Researcher: The target is an anti-sigma factor antagonist from Zoogloea: MLEPRPPTEETKMSASEQTSLGASRVVIAGDMTIYSARDWRDRLLIAMGAPGDVELDLSGVSEIDAAGIQLLVSLRLEAADSERVMRLLAVSARVAEALNFCRLTEFFSDAVPAQASR

The starting nanobody, numbered sequentially along its chain, is: QVQLVESGGSLVQPGGSLRLSCAASGRTLSGQAMGWFRQAPGKEREFVAAIDGFDDSTNYADSAKGRFTLSRDNTKNTVYLQMNSLKPDDTAVYYCAATNIVTLELGPDDFDYWGQGTQVTVSS

Predicted starting complex, target first:
Amino acid sequence: MLEPRPPTEETKMSASEQTSLGASRVVIAGDMTIYSARDWRDRLLIAMGAPGDVELDLSGVSEIDAAGIQLLVSLRLEAADSERVMRLLAVSARVAEALNFCRLTEFFSDAVPAQASR
Amino acid sequence: QVQLVESGGSLVQPGGSLRLSCAASGRTLSGQAMGWFRQAPGKEREFVAAIDGFDDSTNYADSAKGRFTLSRDNTKNTVYLQMNSLKPDDTAVYYCAATNIVTLELGPDDFDYWGQGTQVTVSS
Repeated sequence: MLEPRPPTEETKMSASEQTSLGASRVVIAGDMTIYSARDWRDRLLIAMGAPGDVELDLSGVSEIDAAGIQLLVSLRLEAADSERVMRLLAVSARVAEALNFCRLTEFFSDAVPAQASR
Repeated sequence: QVQLVESGGSLVQPGGSLRLSCAASGRTLSGQAMGWFRQAPGKEREFVAAIDGFDDSTNYADSAKGRFTLSRDNTKNTVYLQMNSLKPDDTAVYYCAATNIVTLELGPDDFDYWGQGTQVTVSS
């Protein structure tokens, strides 16, 4: 049976999914493109500054290009360097399309087999 | 969930001053923006002032510019609205507002958390 992938559609997370001390939820709105990537990086590093895992809600991202995708990749890798997991709770249709085009949907999915084997 | 508690609303004569305070608690975010809105009887709620959570830059409605000053304490959890040269037109319920949305252009529609309001009355 073929199951829908959560990040291929905009997924709304419940308002009660605020987590304990171990995870921060960061909600993002606006366009994440080459014209704004540095400003986004500066703000997201501050917003992600609390310790623990990070959960991003990208449902408010109206436009994204390759620079925006590269920013998301770099932020996930930086989190991993600090032994933190960055997950995508929700994505807009534009973000989902961009991730799929770049073949990065699984890179941001916690359905990666290593998690399942544990 | 962010909780906002306003204080400082009072009755004051025209030309007087008031200082409003708003304290945020609960699940706040580094870079949280905070601001003030007001609503007079029979009117829609309108923007007064906001402070950006990342660089503390401030933005004011035209009606407040030059008379009101928004500031934030060292903990970043409390904002103050210093209101000088008050006019009867400033009479309203003043609402503290906050957002945990990360954005490059903060607008009035981005505020998701609201206090219960504090009454400011400017009357002779």

Modeller: All structures and binding outcomes here are computed, not measured.

Researcher: What does F54→Q do in the binder's CDR2?

Modeller: F54 rests against R43 and I46 on a target helix. With glutamine, predicted binding is reduced, and the binder has no reliable placement. A flexible, polar amide probably covers the isoleucine and the arginine's carbon chain less well than a flat ring.

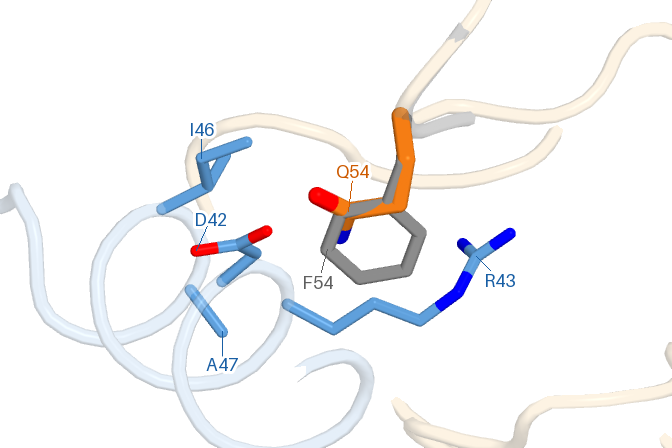
F54→Q near target D42, R43, I46 and A47, with the old side chain gray, the new one orange and the target blue. Only one of the repeated predictions is pictured each time, with dashes for its possible hydrogen bonds; the description keeps to bonds found in a majority of the models.

Researcher: What about P108→R in CDR3?

Modeller: P108 has no lasting contact with the target. Predicted binding is much weaker, and the complex is uncertain. Contacts don't explain this, though proline restricts the backbone and may help shape the starting loop.

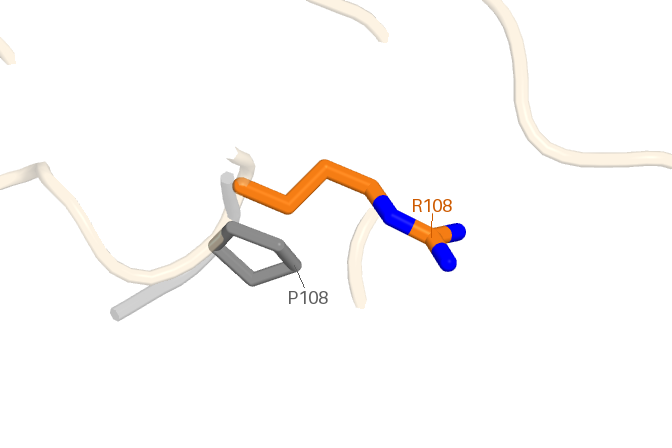
P108→R overlaid on the starting pose, with no target residue near enough to draw.

Researcher: And D55→Y together with I101→V?

Modeller: Binder D55 grazes target R43, while I101 lies against V27 and A29 on a target strand. The pair reduces predicted binding and leaves the pose in doubt. Either the lost negative charge near the arginine or the smaller hydrophobic side chain could be responsible.

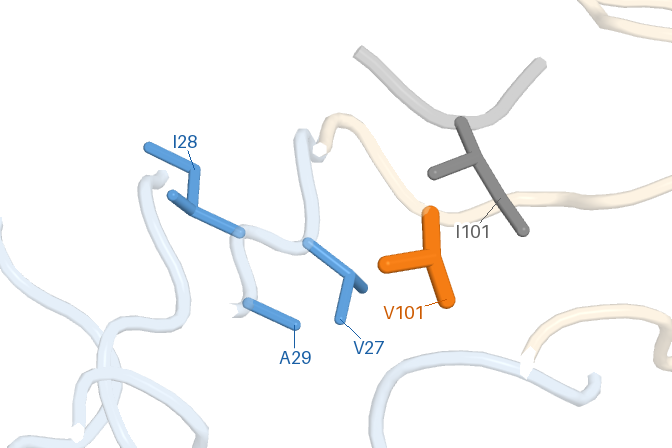
I101→V beside target V27, I28 and A29.

Researcher: How does F54→D with V102→L fare?

Modeller: F54 covers target R43 and I46. Binder V102 nestles against target V26, W40 and L44, and its backbone hydrogen-bonds to that of V27 and A29, as paired strands do. Predicted binding is greatly reduced, with no dependable pose. Aspartate removes the ring and leucine may crowd valine's space, but their effects can't be separated.

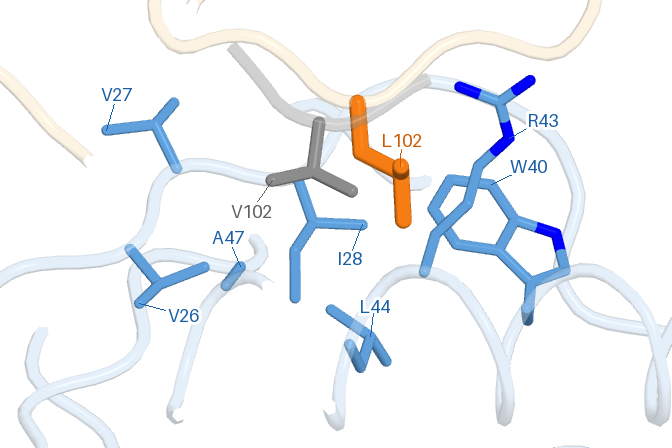
V102→L overlaid on the starting pose, near target V26, V27, W40 and L44.

Researcher: What happens with R27→Y and T103→W?

Modeller: Binder R27, in CDR1, leans on target Q18 and hydrogen-bonds to its side chain and backbone. T103 hydrogen-bonds to the backbone of target A29. This variant has far weaker predicted binding and no clear docking position. Both substitutions put those bonds at risk, and tryptophan may also be too bulky.

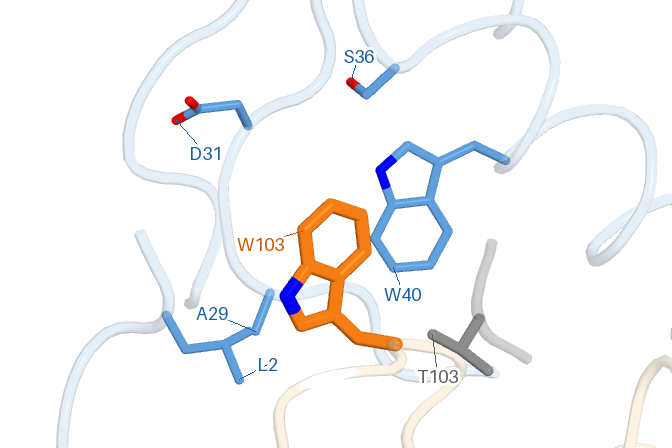
T103→W near target L2, A29, D31, S36 and W40.

Researcher: And T103→I alone?

Modeller: This replaces the same threonine bonded to target A29. Predicted binding is sharply reduced, and the placement is unreliable. Isoleucine branches like threonine but lacks its hydroxyl, as does tryptophan, so that hydrogen bond probably matters.

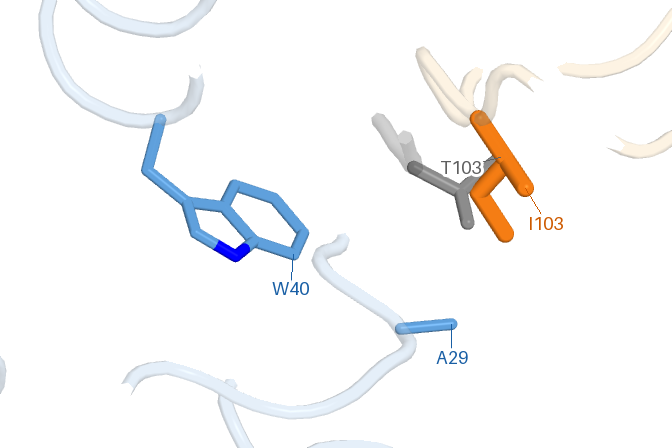
T103→I overlaid on the starting pose, near target A29 and W40.

Researcher: What comes of G31→N with L104→Q?

Modeller: Binder G31 just brushes target I46, and L104 sits against D39, W40 and R43 on the helix. Predicted binding is much weaker, with no trustworthy arrangement of the two chains. Glutamine may suit the tryptophan less than leucine does, or losing glycine may strain CDR1. The best design so far is still the starting one.

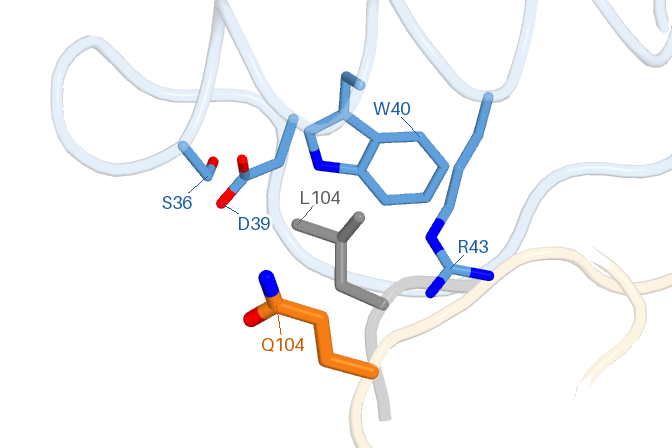
L104→Q overlaid on the starting pose, near target S36, D39, W40 and R43.

Researcher: What does G107→R do?

Modeller: G107, in CDR3, makes no consistent target contact. Predicted binding is greatly improved, and this becomes the best design so far. R107 itself only skims target L2, but the pose shifts: binder D55 gains a salt bridge to target R43, and V102 now presses on R43 too. The benefit seems largely indirect, perhaps because replacing a flexible glycine changes how the loop sits.

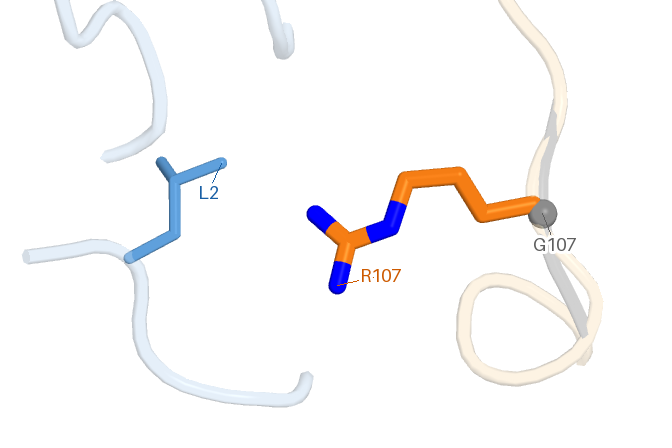
G107→R near target L2, with the previous binder overlaid on the new pose.

Researcher: With R107 carried forward, what about V102→I and P108→R?

Modeller: V102 now contacts target V26, W40, R43 and L44, while P108 still has no steady partner. Together the substitutions reduce predicted binding. R108 reaches target L2. I102 keeps the backbone bonds but rests on target A47 in place of valine's partners, suggesting that the larger side chain doesn't seat in the same space.

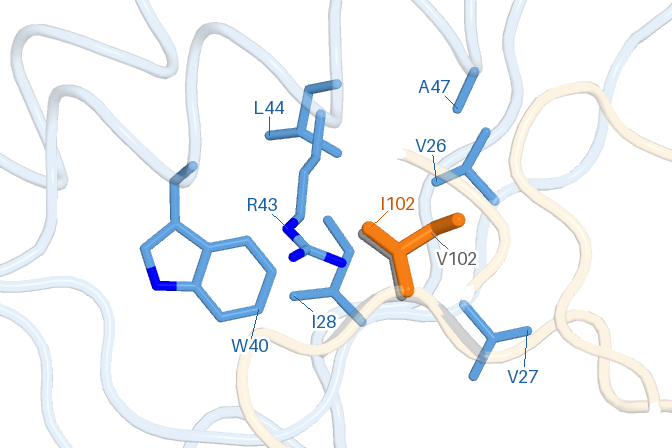
V102→I near target V26, W40, R43, L44 and A47.

Researcher: And S30→R with F54→Y?

Modeller: Both binder residues touch target I46, and F54 also touches R43. Predicted binding is weaker than for the best design so far. Y54 keeps both contacts, whereas R30 only grazes target I46, A47 and G49, and binder V102 loses touch with R43. The long, charged arginine may suit that nonpolar patch poorly, though neither substitution is isolated.

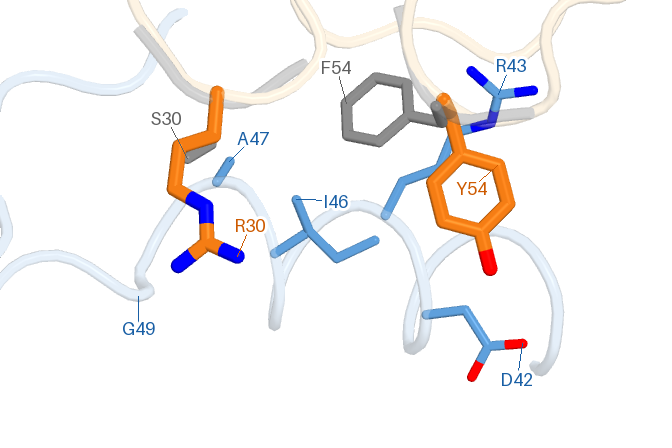
S30→R and F54→Y near target D42, R43, I46, A47 and G49.

Researcher: How about L104→D with D112→A?

Modeller: L104 lies against target D39, W40 and R43, and binder D112 has no regular contact. There is a large reduction in predicted binding. D104 still touches W40 and hydrogen-bonds to the backbone of target D31, but this brings two negative charges together, which is probably costly. The binder's D55 salt bridge to R43 disappears, and A112 finds no partner.

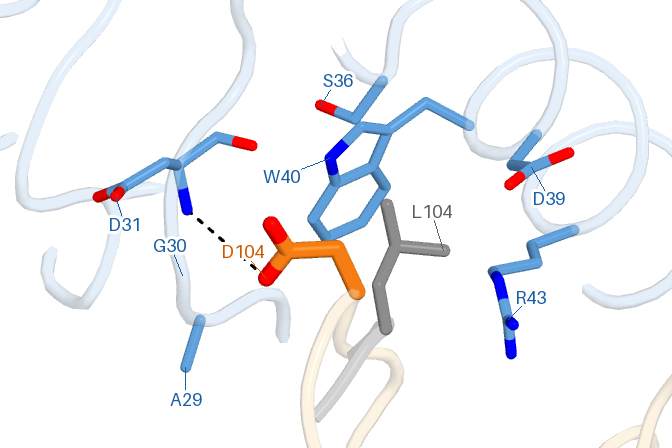
L104→D near target D31, D39, W40 and R43.

Researcher: What does V102→I do by itself?

Modeller: Valine occupies the space between target V26, W40, R43 and L44. With isoleucine, predicted binding is much weaker. The backbone bonds and three of those contacts survive, but L44 is lost, as is the binder's D55 salt bridge. Every variant with a larger residue here fares worse, which suggests a tight fit with no room for another carbon.

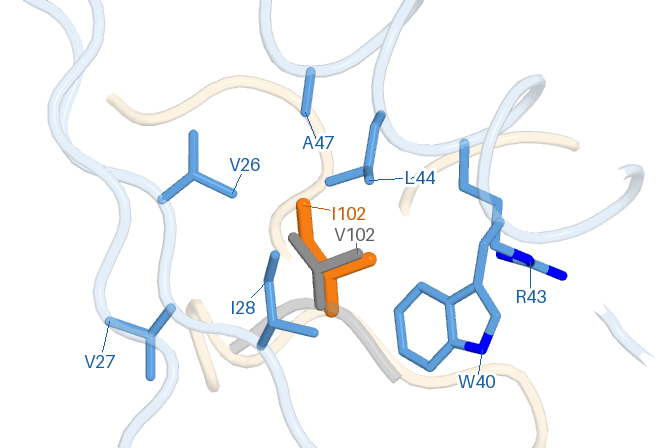
V102→I among target V26, V27, W40, R43 and L44.

Researcher: What about F54→K with D110→Q?

Modeller: F54 lies over target R43 and I46, and binder D110 lightly touches target R5. Predicted binding is reduced. K54 keeps the ring's partners and adds salt bridges to target D39 and D42, while Q110 brushes target A29. However, the pose shifts, and target R43 loses both its salt bridge to D55 and its hydrogen bond to the T103 backbone. The new charge pairs apparently don't make up for what is lost.

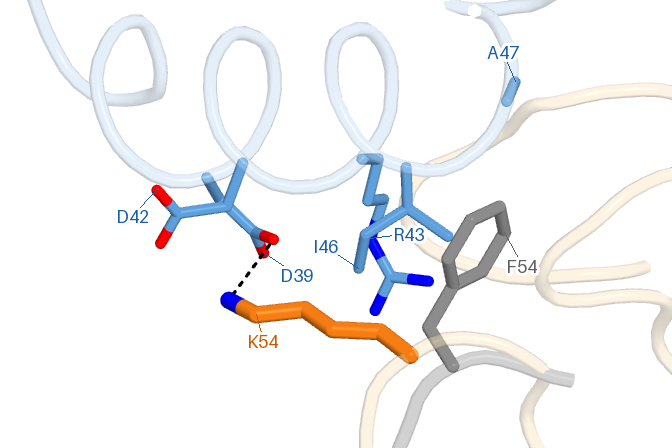
F54→K near target D39, D42, R43, I46 and A47.

Researcher: And L104→D alone?

Modeller: This again removes the leucine from target D39, W40 and R43. Predicted binding is weaker, though by less than with D112→A included. D104 again touches W40 and bonds to the backbone of target D31, close to its like charge. Since the glutamine variant also fares poorly, this position probably needs a hydrophobic side chain.

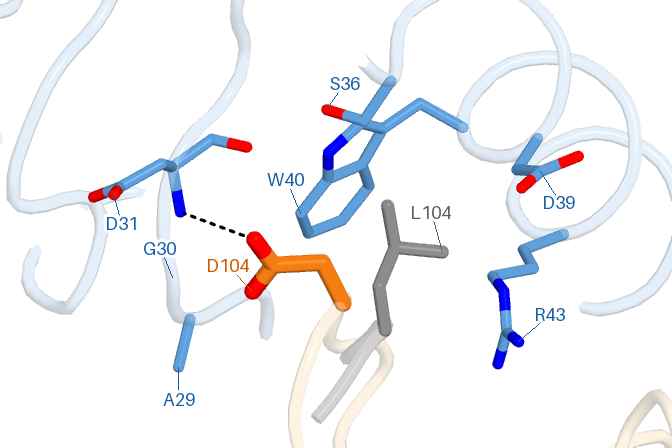
L104→D beside target D31, S36, D39, W40 and R43.

Researcher: What does P108→R do as the only change to the best design so far?

Modeller: The proline has no stable target contact here either. Predicted binding is essentially unchanged, so the substitution isn't kept. R108 lies against target L2 and hydrogen-bonds to its backbone, while binder R107 and D109 gain contacts with target E3 and R5. Meanwhile V102 loses W40 and R43, so gains and losses may cancel. The same substitution is very costly in the starting design, so its effect appears to depend on the neighbouring residue 107.

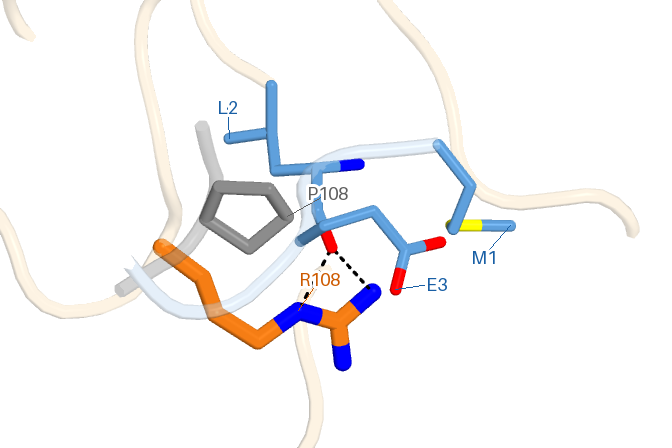
P108→R near target M1, L2 and E3.

Researcher: And L29→F with F54→Y?

Modeller: Binder L29, in CDR1, has no persistent contact, and F54 rests on target R43 and I46. Predicted binding is improved, making this the best design so far. F29 settles against target I46 and A47, and Y54 retains the ring's contacts, although binder S30 leaves I46 and V102 leaves V26. Covering the nonpolar patch with phenylalanine is a plausible reason, but neither substitution appears alone, so the credit belongs to the pair.

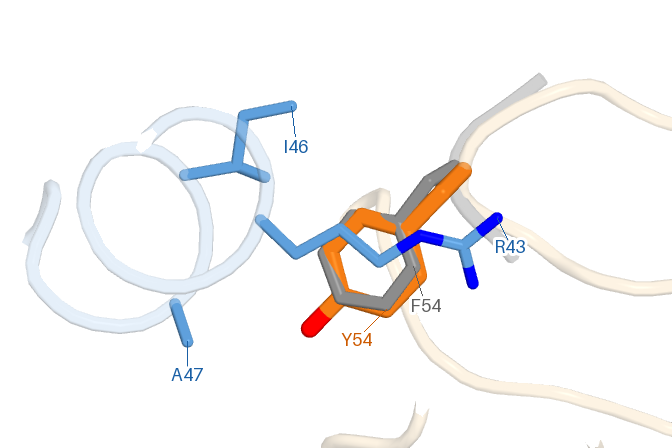
F54→Y near target R43, I46 and A47.

Researcher: Which design is best overall?

Modeller: The one carrying L29→F, F54→Y and G107→R, which has far stronger predicted binding than the start and a confidently modelled interface.

Its sequence is: QVQLVESGGSLVQPGGSLRLSCAASGRTFSGQAMGWFRQAPGKEREFVAAIDGYDDSTNYADSAKGRFTLSRDNTKNTVYLQMNSLKPDDTAVYYCAATNIVTLELRPDDFDYWGQGTQVTVSS

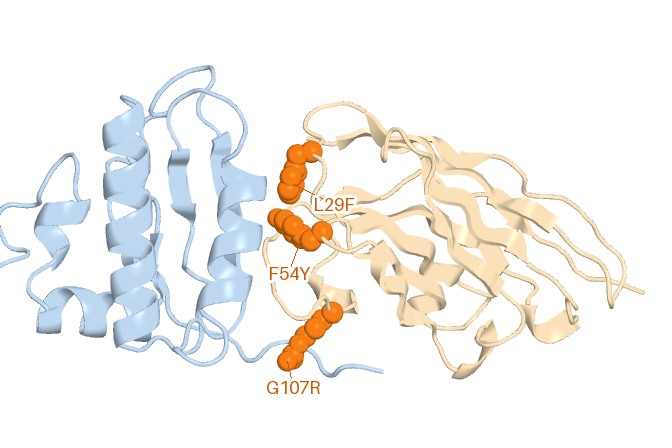
The final complex, with the target pale blue, the binder pale orange and the substituted side chains as orange spheres.

Researcher: What does this target want from a binder?

Modeller: The predictions favor a CDR3 that pairs its backbone with the target strand at V27 and A29 while fitting closely against the helix. That means a compact valine at binder 102 against W40, R43 and L44, a threonine at 103 to bond with A29, and a hydrophobic leucine at 104 against W40. Binder I101 adds contact with target V27.

Along the helix, they favor binder aspartates at 52 and 55 paired with target R43, and an aromatic ring at 54 over R43 and I46. Phenylalanine at binder 29 covers target I46 and A47.

Arginine at binder 107 gives the clearest single predicted gain. In the final model it lies along the target's N-terminal loop, contacting L2, E3 and R5, while binder D110 forms a salt bridge with R5.

The predictions disfavor enlarging binder 102, removing the hydroxyl at 103, placing a negative charge at 104 near target D31, and trading the ring at 54 for a non-aromatic polar or charged side chain. Across these variants, new contacts seldom pay when they disturb the fit around target W40 and R43.